Researcher: The target is a helix-turn-helix protein from Paenibacillus, possibly just one domain of it: MSNKSNEKITTIGLDIRESRLKLKYSQAQLALKLDVDKTTISAWERDIRFPNEDYLLRLSTVLGLSLRHLLMVSKNKKMAGLTT

The starting binder is an antibody Fv: VH: QVQLQESGPGLVKPSQTLSLTCSFSGFSANDEYARLGWIRQPSGKGLEWLAYISYKDSAIYNPSLKSRLTISKDTSKNQVSLKITSVTAADTAVYFCARTKILIPRYWGQGTLVTVSS VL: DIQMTQSTSSLSASVGDRVTITCRASQRIQRFLAWYQQKPGKAVKLLIYYASRLHSGVPSRFSGSGSGTDYTLTISSLQQEDFATYFCQQHFSPHLTFGQGTKLEIK

Where do they meet?

Modeller: Everything said here about structure and binding comes from computational prediction, not measurement. The site spans target L32 to D37, T40, R49 and a helical face from E53 to V62. The heavy chain mainly covers the loop around D35 and nearby Y55, while the light chain lies along L57, R58 and T61. Binder residues are always marked heavy or light and numbered sequentially along each chain; unmarked residues are the target's.

Researcher: Each candidate is compared with the reference, the best design so far. What does heavy I102T do to the start?

Modeller: This CDR-H3 isoleucine rests against Y55 and R58. The edit is predicted to weaken binding. Threonine reaches only Y55 and is probably too small and polar here.

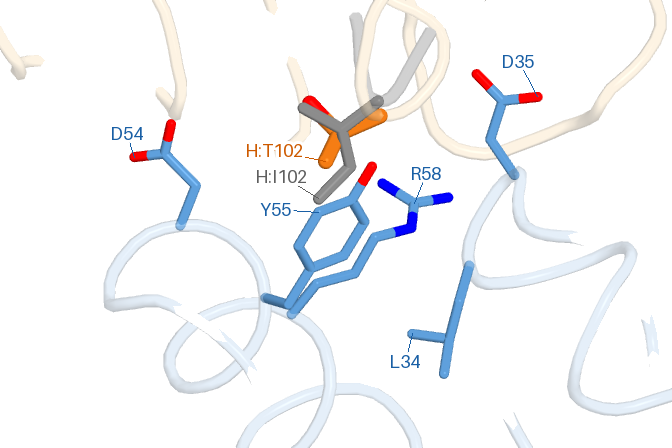
Heavy I102T near target Y55 and R58, with the old side chain gray, the new one orange and target residues blue. Throughout, dashed lines are the polar contacts of just the one model drawn; the discussion ignores those that don't recur across predictions.

Researcher: What about heavy Y33I with heavy I102E?

Modeller: The CDR-H1 tyrosine lies against V36, T40 and Y55, the isoleucine against Y55 and R58. Predicted affinity falls sharply, and no reliable pose emerges. Losing a ring or burying a charge could each be responsible.

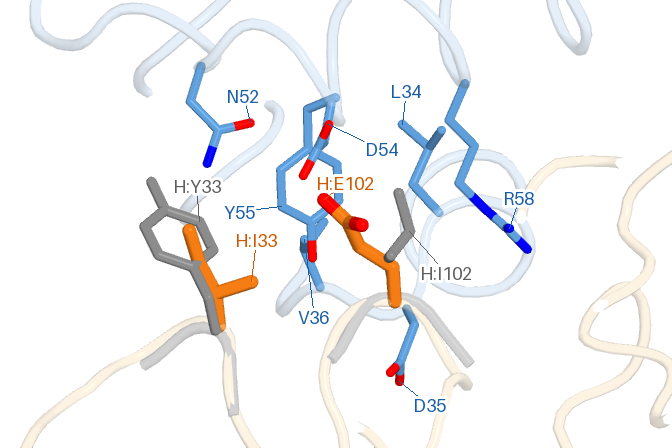
Heavy Y33I and heavy I102E near target V36, Y55 and R58.

Researcher: And heavy E32W?

Modeller: This CDR-H1 glutamate forms a salt bridge with R49. Predicted affinity falls. Tryptophan contacts T40, A43 and R49, and other heavy residues gain contacts with V36 and D37, but these apparently cannot replace the charge pair.

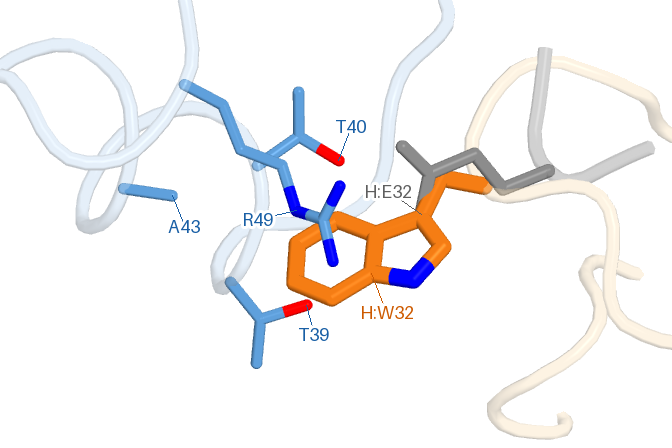
Heavy E32W beside target T40, A43 and R49.

Researcher: How do heavy E32T and heavy K56V fare together?

Modeller: The glutamate pairs with R49, while the CDR-H2 lysine grazes D37 and T39. This candidate is predicted to weaken binding. Threonine hydrogen-bonds to R49, valine grazes D37, and light R53 loses its salt bridge to D54. Removing complementary charges may be the cost, though neither edit is isolated.

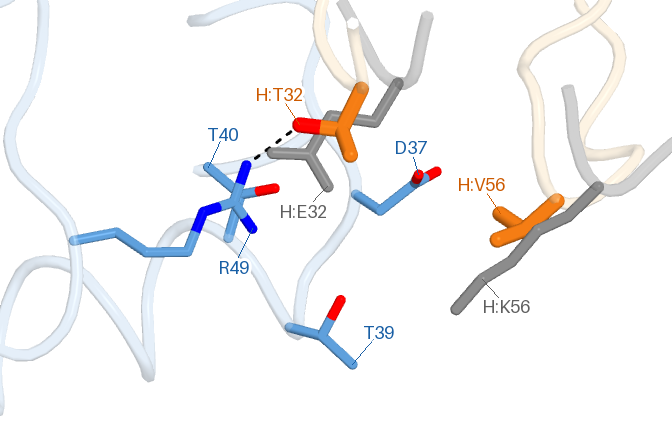
Heavy E32T and heavy K56V near target D37, T39 and R49.

Researcher: What happens with heavy I102W?

Modeller: It replaces the isoleucine against Y55 and R58. Predicted affinity falls steeply, leaving no dependable pose. The indole is probably too bulky for this space.

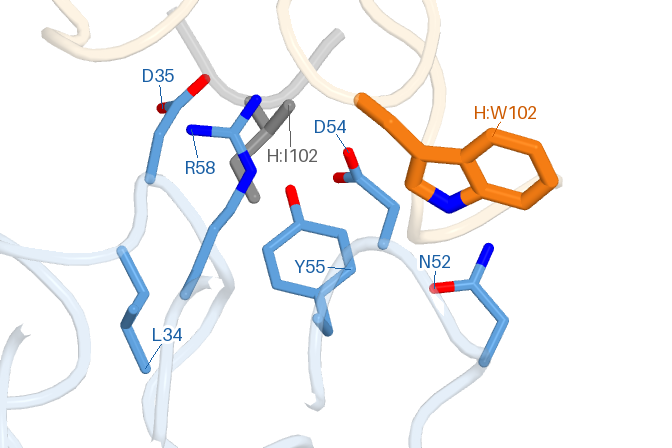
Heavy I102W beside target D54, Y55 and R58.

Researcher: And heavy R35H with heavy L103D?

Modeller: Both original residues lie against D35. The CDR-H1 arginine forms a salt bridge with it and hydrogen-bonds to its backbone; the CDR-H3 leucine bonds to it through its own backbone. The pair is predicted to weaken binding greatly, and the complex cannot be placed confidently. Removing a positive charge and adding a negative one plausibly repels this acidic loop.

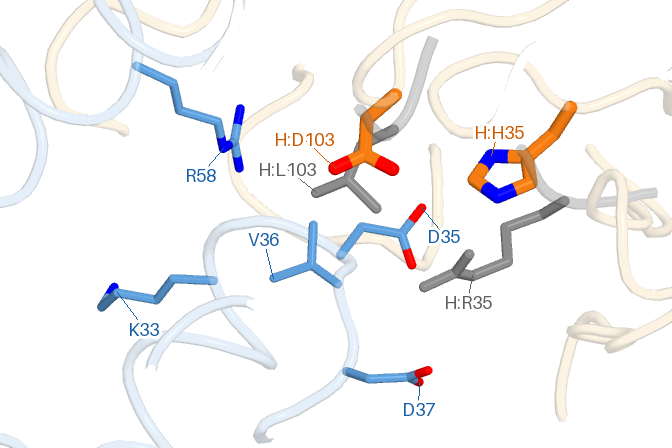
Heavy R35H and heavy L103D around target D35 and D37.

Researcher: What about heavy R35Y alone?

Modeller: That removes the same arginine from D35. Predicted affinity falls a long way, again without a trustworthy pose. Tyrosine is neutral and broad, so both charge and shape may be unsuitable.

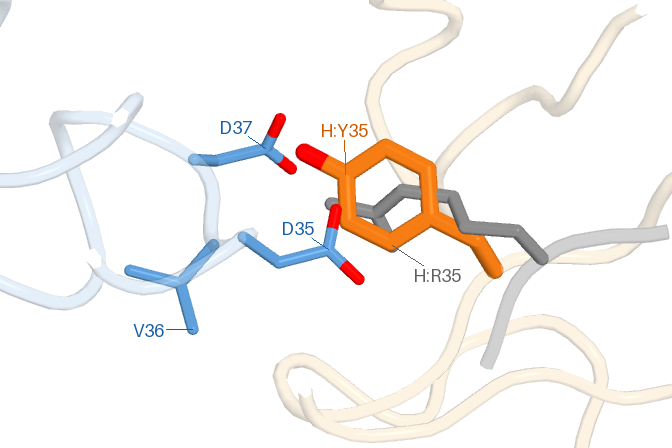
Heavy R35Y beside target D35, V36 and D37.

Researcher: What do light F32L and light R53N do?

Modeller: The CDR-L1 phenylalanine covers R58 and T61. The CDR-L2 arginine pairs with E53 and D54 and leans on L57. Together the edits are predicted to weaken binding. Leucine keeps only T61 and asparagine merely brushes L57, although light Y50 gains a hydrogen bond to the D54 backbone. Lost packing, lost salt bridges or both could explain it.

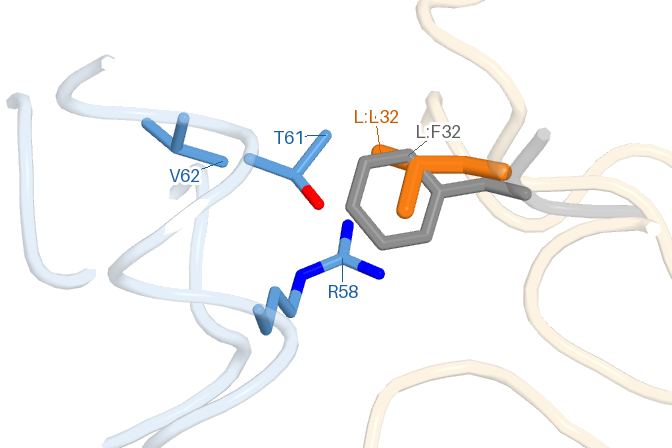
Light F32L beside target R58, T61 and V62.

Researcher: And light F92E?

Modeller: This CDR-L3 phenylalanine hydrogen-bonds to R58 through its backbone. Predicted affinity rises, and the candidate becomes the reference. Glutamate keeps that bond, while light R53 loses its salt bridge to D54, so the contacts do not explain the gain. Longer-range attraction to K33 and R58 is one possibility.

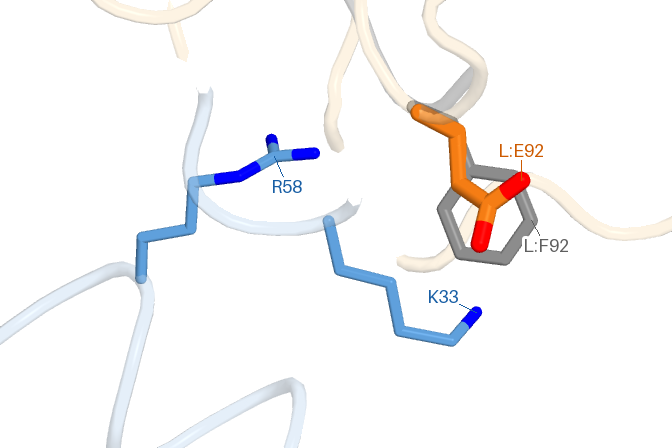
Light F92E near target K33 and R58.

Researcher: How does heavy K101Q compare with that reference?

Modeller: The CDR-H3 lysine only skims D35. Predicted affinity is essentially unchanged, so the lysine stays. Glutamine skims D35 and Y55, suggesting that neither side chain contributes much.

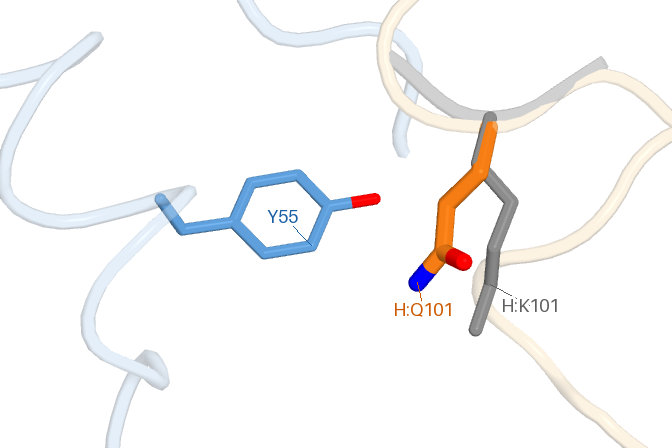
Heavy K101Q near target Y55.

Researcher: What about light F32M?

Modeller: The ring sits on R58 and T61. Replacing it is predicted to weaken binding. Methionine touches both, but hydrogen bonds from light Y49 to D54 and light Y50 to T61 disappear. A rigid ring may support the neighbouring contacts better than an aliphatic chain does.

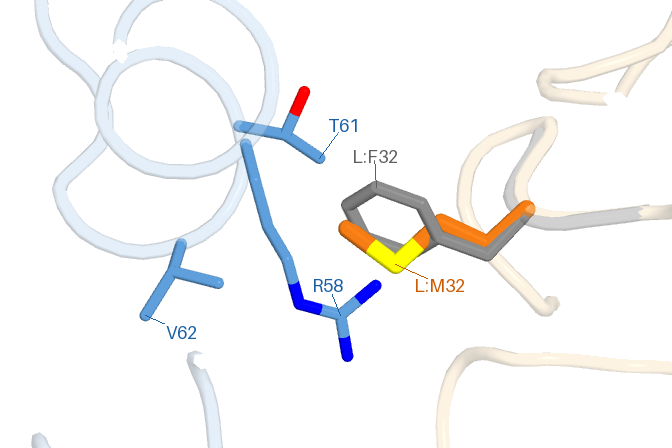
Light F32M beside target R58, T61 and V62.

Researcher: And light Y50I?

Modeller: In the reference, this CDR-L2 tyrosine lies on L57 and hydrogen-bonds to T61. Predicted affinity falls. Isoleucine retains the L57 contact but has no hydroxyl for T61, which is the likely cost.

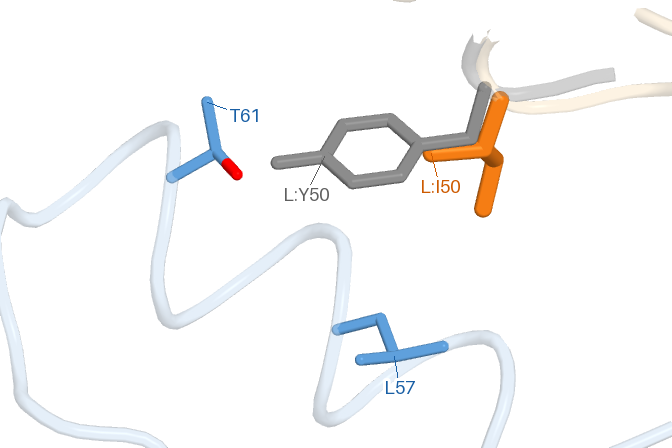
Light Y50I beside target L57 and T61.

Researcher: What does heavy L103Y do?

Modeller: The leucine touches D35 and bonds to it through its backbone. The edit is predicted to strengthen binding and joins light F92E in the reference. Tyrosine keeps both contacts and adds a hydrogen bond to the backbone of target L32. That extra anchor seems to outweigh a salt bridge lost between heavy R35 and D37.

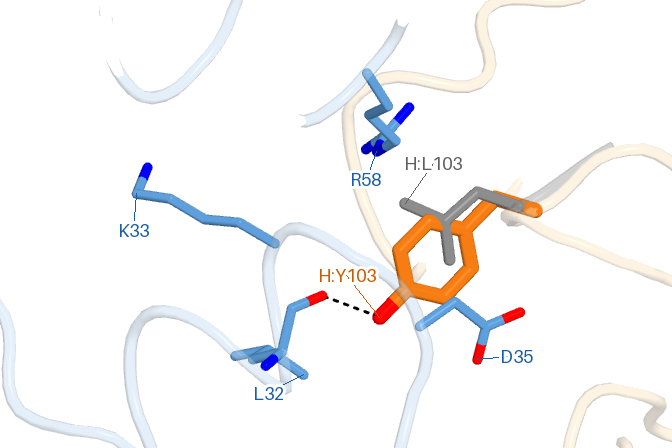
Heavy L103Y near target L32, K33 and D35.

Researcher: And heavy R35K?

Modeller: The arginine now makes a salt bridge with D35 alone. Predicted affinity holds about level, and the reference keeps arginine. Lysine makes the same bridge, suggesting that positive charge matters more than the exact group carrying it.

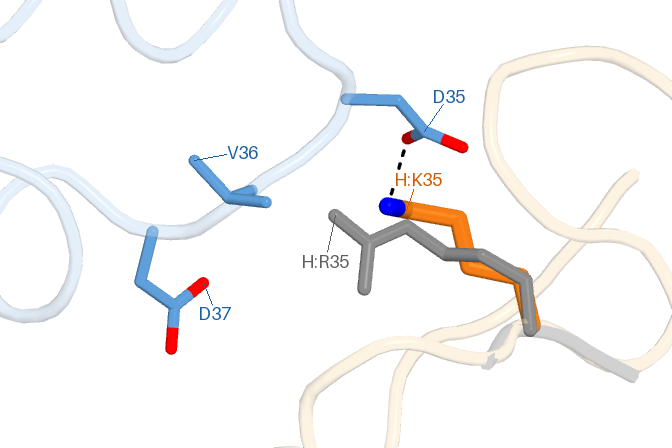
Heavy R35K beside target D35, V36 and D37.

Researcher: What about heavy Y33F with heavy I102L?

Modeller: The tyrosine now contacts V36, T40, W44 and Y55, hydrogen-bonding to W44 and, through its backbone, to Y55. The isoleucine meets D54, Y55 and R58, and its backbone bonds to D35. Predicted affinity rises, and both edits enter the reference. Phenylalanine keeps only the packing against V36, T40 and Y55; leucine keeps everything except R58. Those losses do not explain the gain. The nonpolar surfaces may fit better, but neither edit can be credited alone.

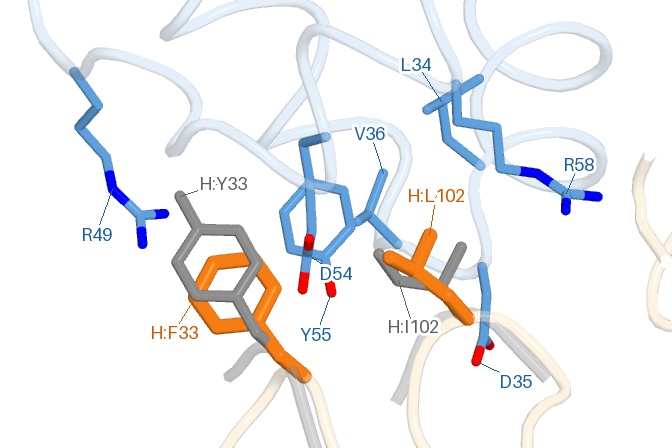
Heavy Y33F and heavy I102L near target V36, D54, Y55 and R58.

Researcher: How does heavy Y103N fare?

Modeller: The tyrosine holds D35 and reaches the backbone of target L32. The edit is predicted to weaken binding severely. Asparagine preserves the D35 contacts but loses the bond to L32, probably because it is too short. Light Y49 also stops packing against D54, though light H91 gains a hydrogen bond to R58.

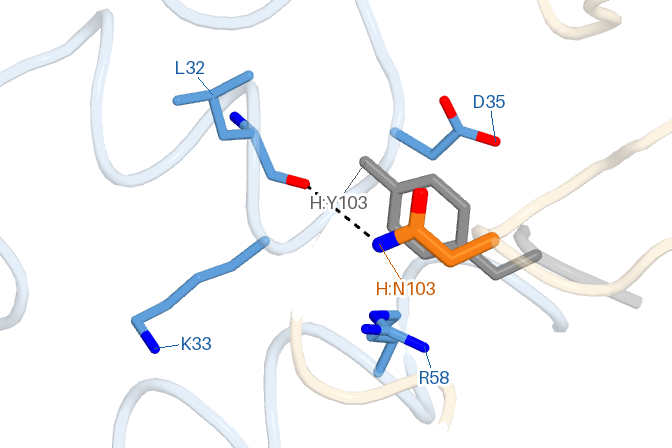
Heavy Y103N near target L32, D35 and R58.

Researcher: And heavy R35N with heavy K56N?

Modeller: In the reference, these residues form salt bridges with D35 and D37 respectively. Predicted affinity falls sharply. Both bridges become hydrogen bonds, heavy Y55 loses its bond to D37, and light Y49 lets go of D54, while heavy K101 gains contact with target Y55. Neutral amides seem poor substitutes for positive charges here, though each edit's share is unknown.

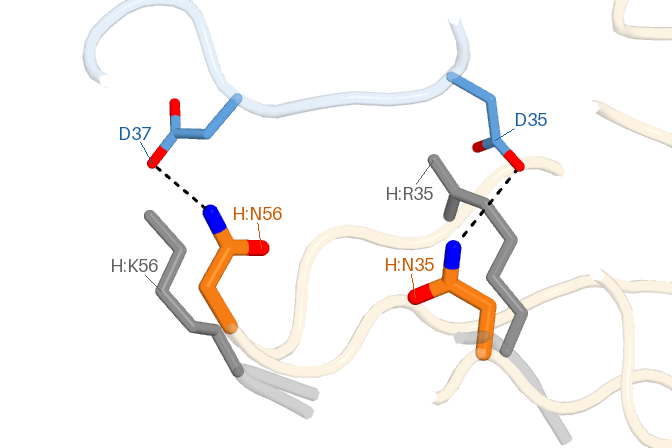
Heavy R35N and heavy K56N beside target D35 and D37.

Researcher: Which candidate ranks best overall?

Modeller: The one carrying heavy Y33F, heavy I102L, heavy L103Y and light F92E, whose predicted affinity is far above the start's: VH: QVQLQESGPGLVKPSQTLSLTCSFSGFSANDEFARLGWIRQPSGKGLEWLAYISYKDSAIYNPSLKSRLTISKDTSKNQVSLKITSVTAADTAVYFCARTKLYIPRYWGQGTLVTVSS VL: DIQMTQSTSSLSASVGDRVTITCRASQRIQRFLAWYQQKPGKAVKLLIYYASRLHSGVPSRFSGSGSGTDYTLTISSLQQEDFATYFCQQHESPHLTFGQGTKLEIK

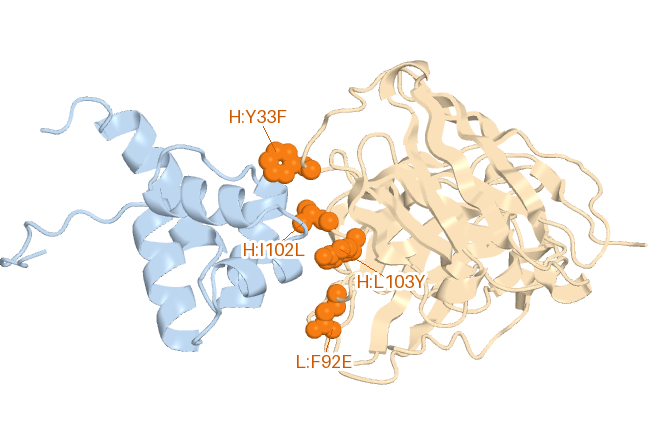
The final complex, with the target pale blue, the binder pale orange and side chains that differ from the start as orange spheres.

Researcher: So what does this target want from a binder?

Modeller: The predictions favor complementary charges around a snug nonpolar centre. That means arginine or lysine at heavy 35 for target D35, glutamate at heavy 32 for R49 and, less certainly, lysine at heavy 56 for D37. Glutamate is also preferred to phenylalanine at light 92, near R58.

Against target Y55, the favored pairing is phenylalanine at heavy 33 with leucine at heavy 102. Tyrosine suits heavy 103 and light 50, where it hydrogen-bonds to the target's L32 backbone and T61 respectively, and phenylalanine suits light 32, over R58 and T61.

The predictions argue against neutralizing the partners of D35 and R49, putting a polar or very bulky side chain at heavy 102, shortening heavy 103 to a small polar residue, or trading the rings at light 32 and light 50 for aliphatic chains.